Minibinder variants against a MarR-type helix-turn-helix protein

The target is an HTH marR-type domain-containing protein from Bacillota.

Target sequence: MDDSLHYLIMANQMLVQKALLYKLKDTGLTIGQPKILDYLSRHNGSNQKEIAKACFLEAGSLTTILNKMEEKGLIRRQILNGNRRSFHIFMTEEGKKKQQLVSEAFSEIERKAVEGISKEEMEGFLSVYQKIYANLLDEAGSSSINKKTDQ

Starting binder sequence: QNSKYSFTRAEVEEQIRDFEEEARDALAELGKELEGAGGEEAEKILRSAALVRARAEYETNFFLSLLQ

The two are predicted to dock like this:
Amino acid sequence: MDDSLHYLIMANQMLVQKALLYKLKDTGLTIGQPKILDYLSRHNGSNQKEIAKACFLEAGSLTTILNKMEEKGLIRRQILNGNRRSFHIFMTEEGKKKQQLVSEAFSEIERKAVEGISKEEMEGFLSVYQKIYANLLDEAGSSSINKKTDQ
Amino acid sequence: QNSKYSFTRAEVEEQIRDFEEEARDALAELGKELEGAGGEEAEKILRSAALVRARAEYETNFFLSLLQ
């Protein structure tokens, strides 16, 4: 079994993504929508730049995903006077309903994934993994040349 | 290897169609912006288009792998 860091990151992401898509396949949500709902559950009313950055989406891609979410009645947009180029994104009641399905799906996936792992082991893993995340994020930002969309 | 989570070809193709449409719309928007751009601005737009295409390729490969 390959237990290198780069393999486990890739394999675990793919396994979680597959499980999530399966659990949500009757919800009408497409691949980009669950992570946006998940983000908005804690950051309702965020602007598009904040969402794109947090979800690692190119700005144009986010705009098209949000257009479809609005067509489905999951979100609404609001332009605030005094903001330069910001749309603020709010979940509708239907969006909150779908978000709860997303949250339940993640909880079930994670419950199975961490079976047999103590709370202390999990806390230690998350502490280390957050340091890895910070290092990777800092390297991408410290180059100051934005090869991806810097929002 | 993961037999608990199975997908039909129709389910996979619907997902591919949806995000390809999103990518196509994003690229069309970037194409309009490019017509009015020069120099550094044009380079940024081209890099954004490359990221949109790379994401679409990655997602297509992921969805196709669900049929294996």

All structures here are computed, and every effect on binding is an estimate drawn from them that no experiment has tested.

1. Mutating Arg55 to Glu, in the binder's second helix, is predicted to be harmless but no improvement. Arginine rests against target Leu57, with its positive charge near that of target Lys35. Glutamate gives up the packing, avoids the like-charge pairing and hydrogen-bonds to the target's Ser61 and Glu58 backbone. These effects may cancel out. The starting design remains the parent, meaning the best design so far and the basis for the next trial.

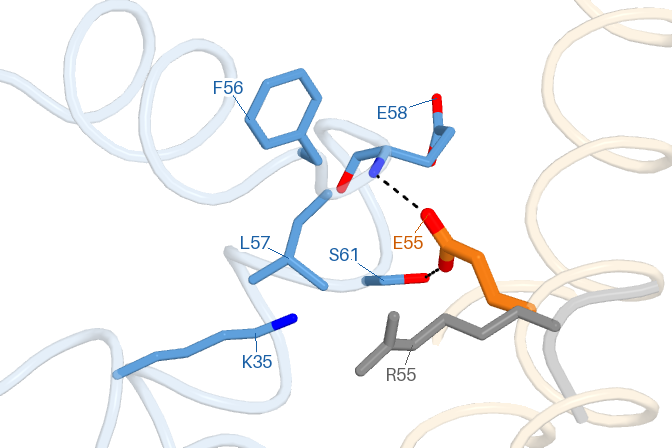
Arg55 to Glu, with the old side chain in gray, the new one in orange, and target residues including Lys35, Leu57, Glu58 and Ser61 in blue. The close-ups each come from a single predicted structure, whose polar contacts are dashed; the description keeps to bonds found in a majority of the models.

2. With Glu14 to Tyr, in the first helix, the modelled interaction gets stronger. Glutamate has no lasting contact with the target, whereas tyrosine lies against target Thr30 and hydrogen-bonds to the backbone of target Gly28. Binder Gln15 and Asp18 also gain contacts with Thr30, and Asp18 forms a salt bridge to target Lys68. The ring and its hydroxyl plausibly help seat the helix on this target loop. Tyr14 is carried forward.

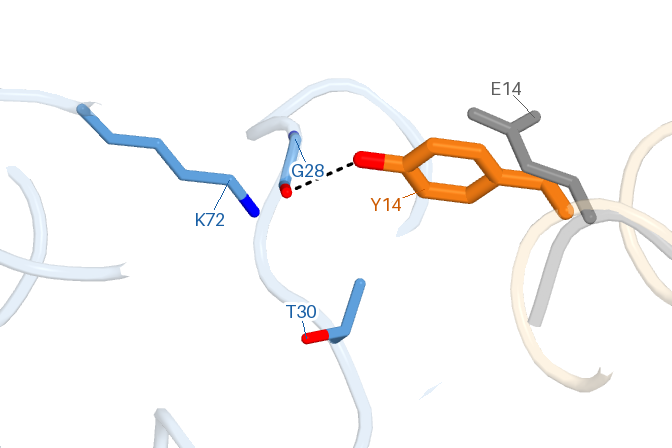
Glu14 to Tyr, beside target Gly28, Thr30 and Lys72.

3. The combination of Gln15 to Ser and Leu66 to Met ranks lower than the parent. Gln15, in the first helix, packs against target Thr30 and hydrogen-bonds to the backbone on either side, at Leu29 and Ile31. Leu66, in the second helix, leans on target Lys18. The variant cannot be placed reliably, so its contacts are unknown. Serine may be too short to reach the loop backbone, but methionine could share the blame. Neither is kept.

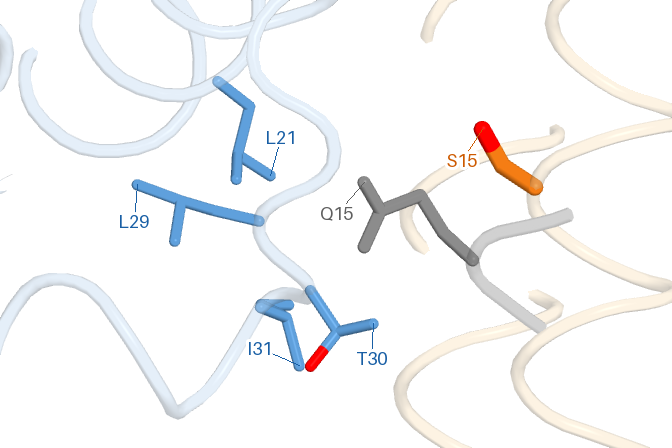
Gln15 to Ser, near target Leu29, Thr30 and Ile31.

4. Asp25 to Leu together with Glu29 to Ile outperforms the parent in silico. Both lie in the first helix. Leucine keeps aspartate's contact with target Thr64, and isoleucine reaches target Thr63, where glutamate has no steady partner. Nonpolar side chains probably suit the threonine methyl groups better than acids, which are costly to shield from water. Their separate contributions are unknown, and both enter the parent.

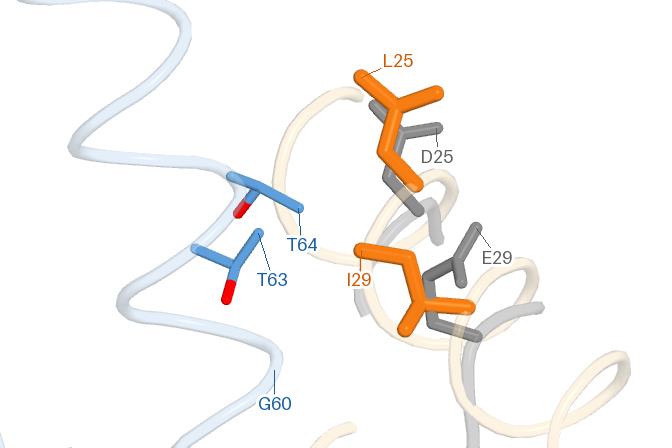
Asp25 to Leu and Glu29 to Ile, opposite target Gly60, Thr63 and Thr64.

5. Changing Glu11 to Tyr leaves the ranking about where it is. This first-helix glutamate both packs against target Lys25 and forms a salt bridge with it. Tyrosine keeps only the packing, and binder Tyr14 loses its hydrogen bond to target Gly28. A broad ring against the lysine's hydrocarbon stem may offset those losses. The parent keeps Glu11.

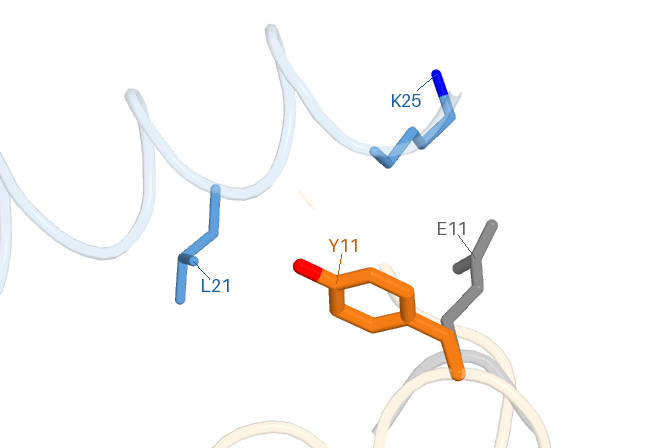
Glu11 to Tyr, with target Leu21 and Lys25.

6. Tyr5 to Val, paired with Phe7 to Ile, is expected to hurt. In the parent, these rings extend from the binder's N-terminal loop onto a target helix, Tyr5 covering its Lys18, Ala19 and Tyr22, and Phe7 its Lys18, Leu21 and Tyr22. No dependable bound arrangement emerges for the variant. Smaller, branched side chains may cover this surface poorly, though the trial does not separate the two mutations. Both are dropped.

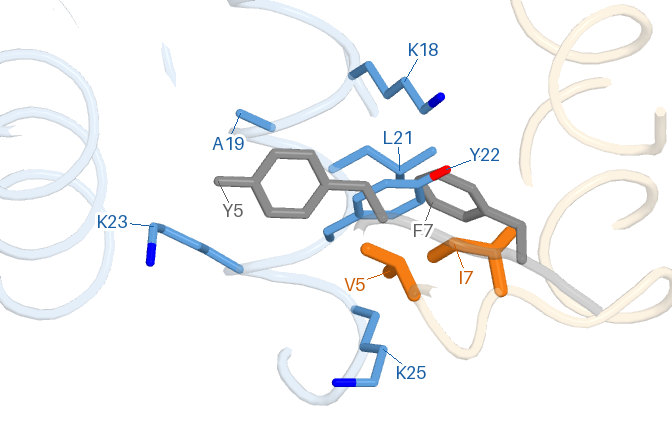
Tyr5 to Val and Phe7 to Ile, along target Lys18, Ala19, Leu21 and Tyr22.

7. Phe63 to Leu, in the second helix, is predicted to be helpful. Phenylalanine touches target Leu21 and Ile31, while leucine touches only Ile31, which the neighbouring binder Phe62 now reaches as well. The smaller residue may leave room for its neighbour to settle into this hydrophobic patch. Leu63 is retained.

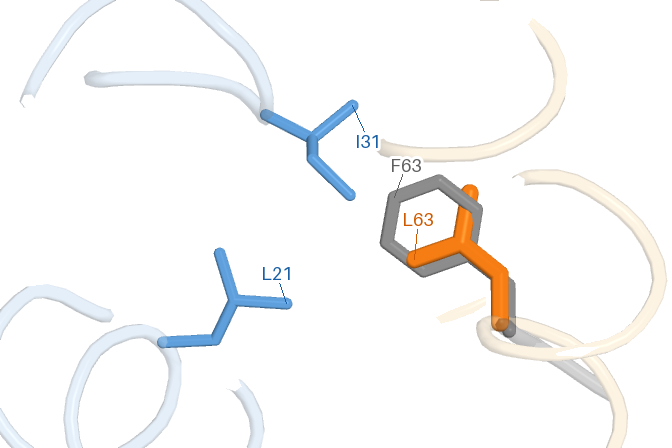
Phe63 to Leu, next to target Leu21 and Ile31.

8. The modelled interaction gets weaker on mutating Phe62 to Ser. From the second helix, the phenyl ring spans target Met14, Gln17, Lys18, Leu21 and Ile31. Serine offers just a hydrogen bond to Gln17, which apparently cannot replace so much nonpolar packing. Phe62 stays.

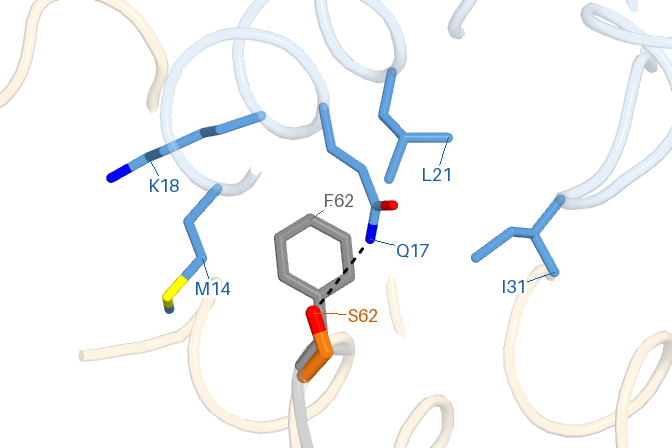
Phe62 to Ser, among target Met14, Gln17, Lys18, Leu21 and Ile31.

9. A variant carrying Leu30 to Tyr ranks higher. The first-helix leucine only grazes target Glu58, but tyrosine lies on target Gly60 and hydrogen-bonds to its backbone. Glycine has no side chain, which probably lets the ring approach closely. Elsewhere, binder Ser48 trades packing for a hydrogen bond to Glu58, binder Leu51 meets that same residue, and binder Glu59 loses touch with target Ile31. Tyr30 joins the parent.

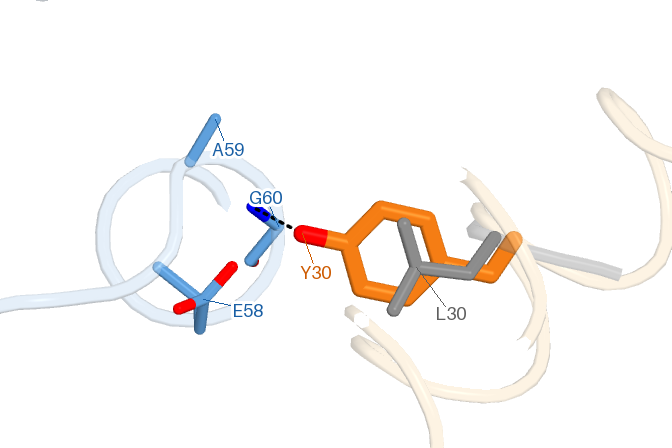
Leu30 to Tyr, facing target Glu58, Ala59 and Gly60.

10. Phe62 to Arg is predicted to be very harmful. The parent's ring sits among target Met14, Gln17, Lys18, Leu21 and Ile31, whereas the variant has no trustworthy placement from which to read contacts. A positive charge is probably unwelcome in a largely nonpolar site beside a lysine. Like the serine result, this suggests a need for hydrophobic bulk, and the mutation is discarded.

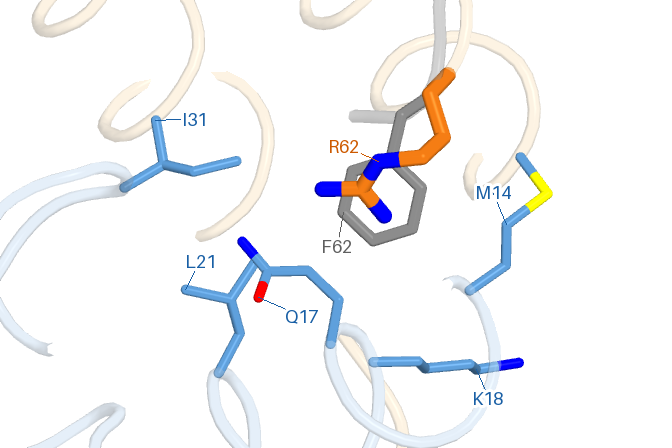
Phe62 to Arg, with the variant overlaid on the parent's pose, near target Met14, Gln17, Lys18, Leu21 and Ile31.

11. Phe7 to Tyr underperforms in silico. The loop residue still packs against target Lys18, Leu21 and Tyr22, and it adds hydrogen bonds to the backbone of Lys18 and Tyr22. Binder Glu59 also regains target Ile31. These contacts do not explain the decline, although the cost of stripping water from the hydroxyl is one possibility. The parent keeps Phe7.

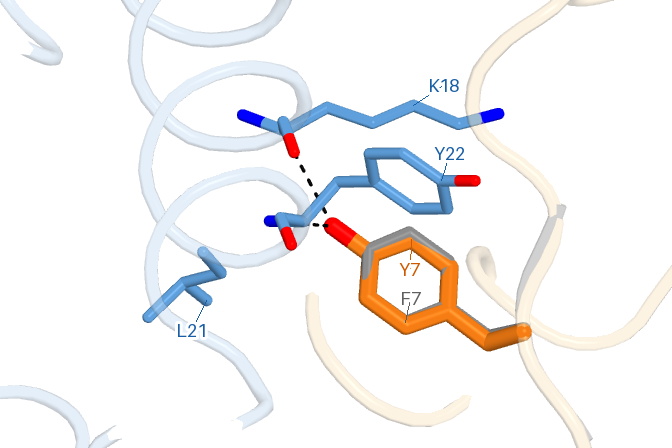
Phe7 to Tyr, against target Lys18, Leu21 and Tyr22.

12. When Tyr5 to Glu is combined with Ala26 to Asn, the modelled interaction gets much weaker. Glutamate in the loop keeps target Tyr22 but loses target Lys18 and Ala19. In the first helix, asparagine exchanges alanine's packing against target Gly60 for hydrogen bonds to target Ser61 and Thr64. Nearby contacts shift too, and binder Glu21 loses its salt bridge to target Lys68. Lost aromatic coverage, crowding at position 26, or both could be responsible. Neither mutation is kept.

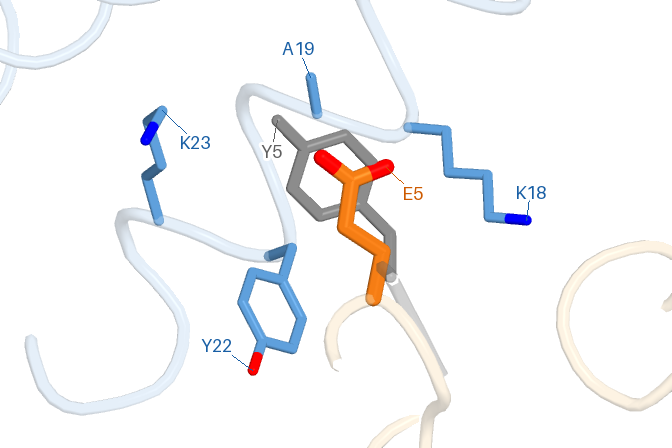
Tyr5 to Glu, beside target Lys18, Ala19 and Tyr22.

13. Tyr30 to Trp with Leu66 to His ranks far lower. Tryptophan stays on target Gly60 but lacks tyrosine's hydrogen bond to the backbone, while histidine keeps leucine's contact with target Lys18 and adds a hydrogen bond. Binder Ala26, Ile29 and Phe62 lose their packing against target Gly60, Thr63 and Leu21, respectively, though binder Tyr5 and Tyr14 gain contacts. This suggests a disturbed fit along both helices that cannot be assigned to either mutation alone. The parent is unchanged.

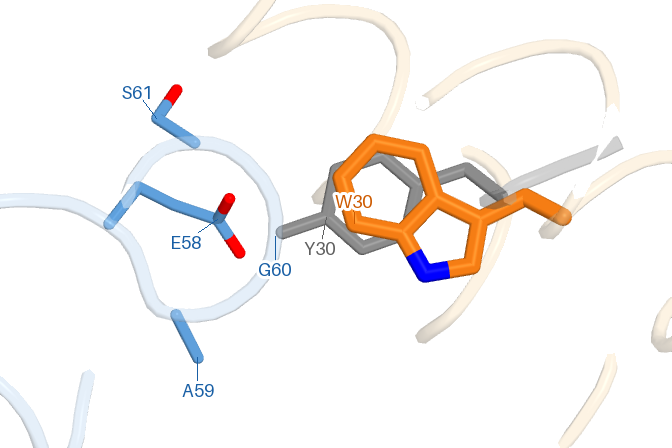
Tyr30 to Trp, near target Glu58, Ala59, Gly60 and Ser61.

14. Phe19 to Val plus Glu22 to Asn, both in the first helix, is expected to help. Valine only brushes target Ile31, which phenylalanine packs against. Asparagine makes glancing contact with target Thr64, Ile65 and Lys68, in place of glutamate's backbone hydrogen bond to Thr64 and packing against Ile65. Some other contacts fade, but binder Tyr30 now packs against target Glu58, and binder Arg55 gains a salt bridge to Glu58 and a hydrogen bond to target Ser61. The smaller side chains may let the binder settle toward that loop. Both are carried forward, with no way to divide the credit.

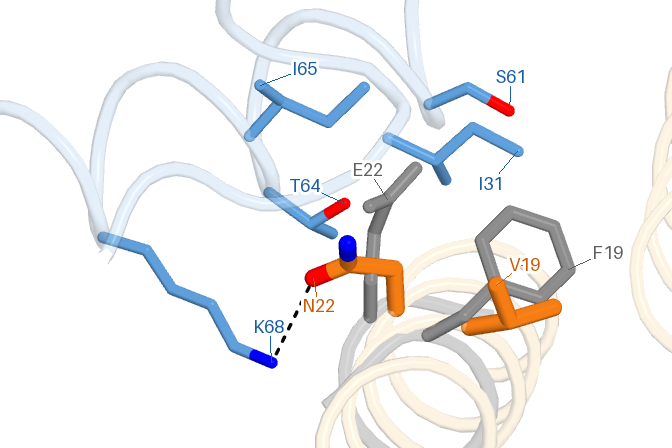
Phe19 to Val and Glu22 to Asn, with target Ile31, Thr64, Ile65 and Lys68.

15. Gln15 to Glu alongside Asn22 to Gln is predicted to be harmful. Glutamate retains the contacts with target Thr30 and Ile31 but loses the hydrogen bond to the target's Leu29 backbone, plausibly because a carboxylate cannot donate one as an amide does. Gln22 gains hydrogen bonds to target Thr64 and Ile65, yet binder Tyr14 loses its bond to target Gly28, and binder Tyr30 comes off target Glu58. Either mutation could cause the decline, and both are dropped.

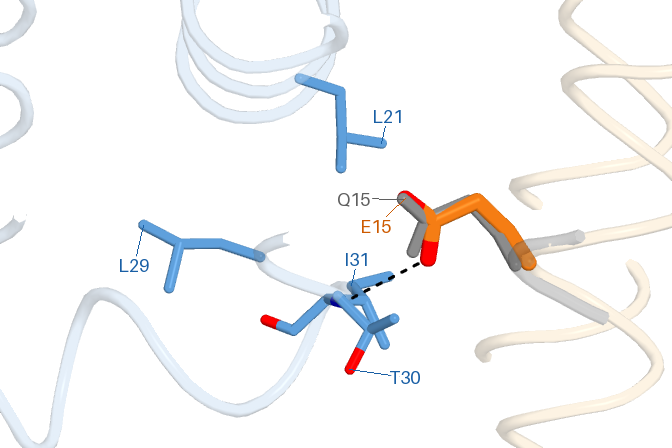
Gln15 to Glu, at target Leu29, Thr30 and Ile31.

16. Phe7 to Ile combined with Glu59 to Gly underperforms the parent in silico. Isoleucine keeps target Leu21 and Tyr22 but no longer reaches target Lys18. Glycine gives up glutamate's packing against target Ile31, and binder Glu11 loses its salt bridge to target Lys25. Reduced packing is a likely cause, and glycine may also loosen the second helix. Neither mutation is adopted.

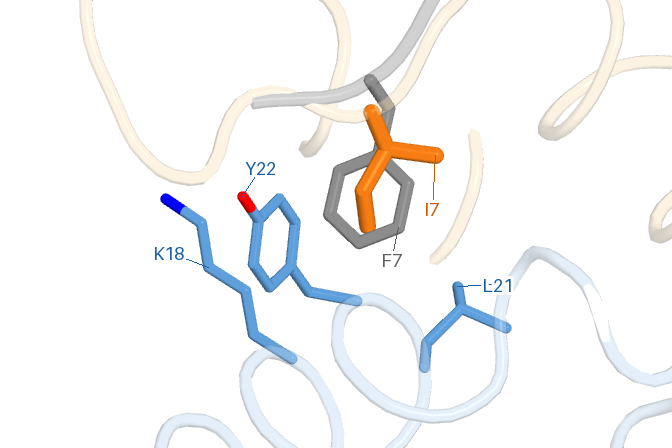
Phe7 to Ile, next to target Lys18, Leu21 and Tyr22.

The best design overall comes from trial 14. It ranks far higher than the start, and its interface is predicted with confidence. It carries Glu14 to Tyr, Phe19 to Val, Glu22 to Asn, Asp25 to Leu, Glu29 to Ile, Leu30 to Tyr and Phe63 to Leu.

Final binder sequence: QNSKYSFTRAEVEYQIRDVEENARLALAIYGKELEGAGGEEAEKILRSAALVRARAEYETNFLLSLLQ

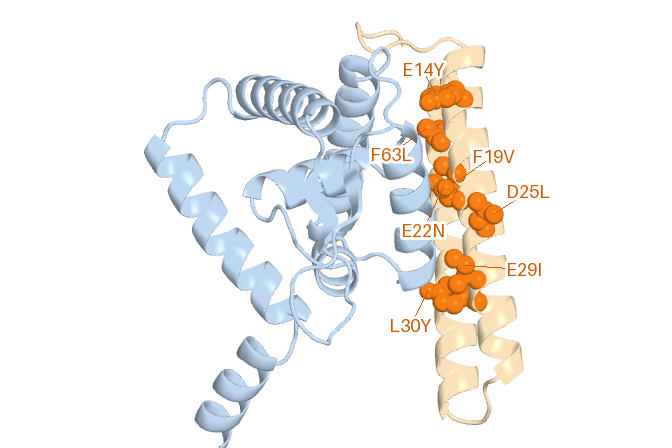
The final complex, with the target in pale blue, the binder in pale orange and the side chains that differ from the start as orange spheres.

The predictions favor a binder that covers the target's Met14, Lys18, Leu21, Tyr22 and Ile31 with aromatic and aliphatic side chains. Single mutations support phenylalanine at binder positions 7 and 62 and the smaller leucine at 63. Binder Tyr5 and Leu66 extend this cover, although they are tested only in paired mutations. At the target's loop from Gly28 to Ile31, the models favor side chains that hydrogen-bond to backbone, namely tyrosine at 14 and probably glutamine at 15. Tyrosine at 30 does similar work at target Gly60.

Along the binder's first helix, the predictions also favor a nonpolar pair at 25 and 29, facing target Thr64 and Thr63, and a compact pair at 19 and 22. Salt bridges link binder Glu11 to target Lys25, binder Asp18 and Glu21 to target Lys68, and binder Arg55 to target Glu58, though positions 11 and 55 each tolerate a substitution in earlier parents. The clearest things to avoid are a small polar or positively charged residue at 62 and an added hydroxyl at 7. The paired trials argue, less specifically, against shrinking the loop aromatics, replacing Gln15 or Leu66, enlarging positions 26 or 30, and putting glycine at 59.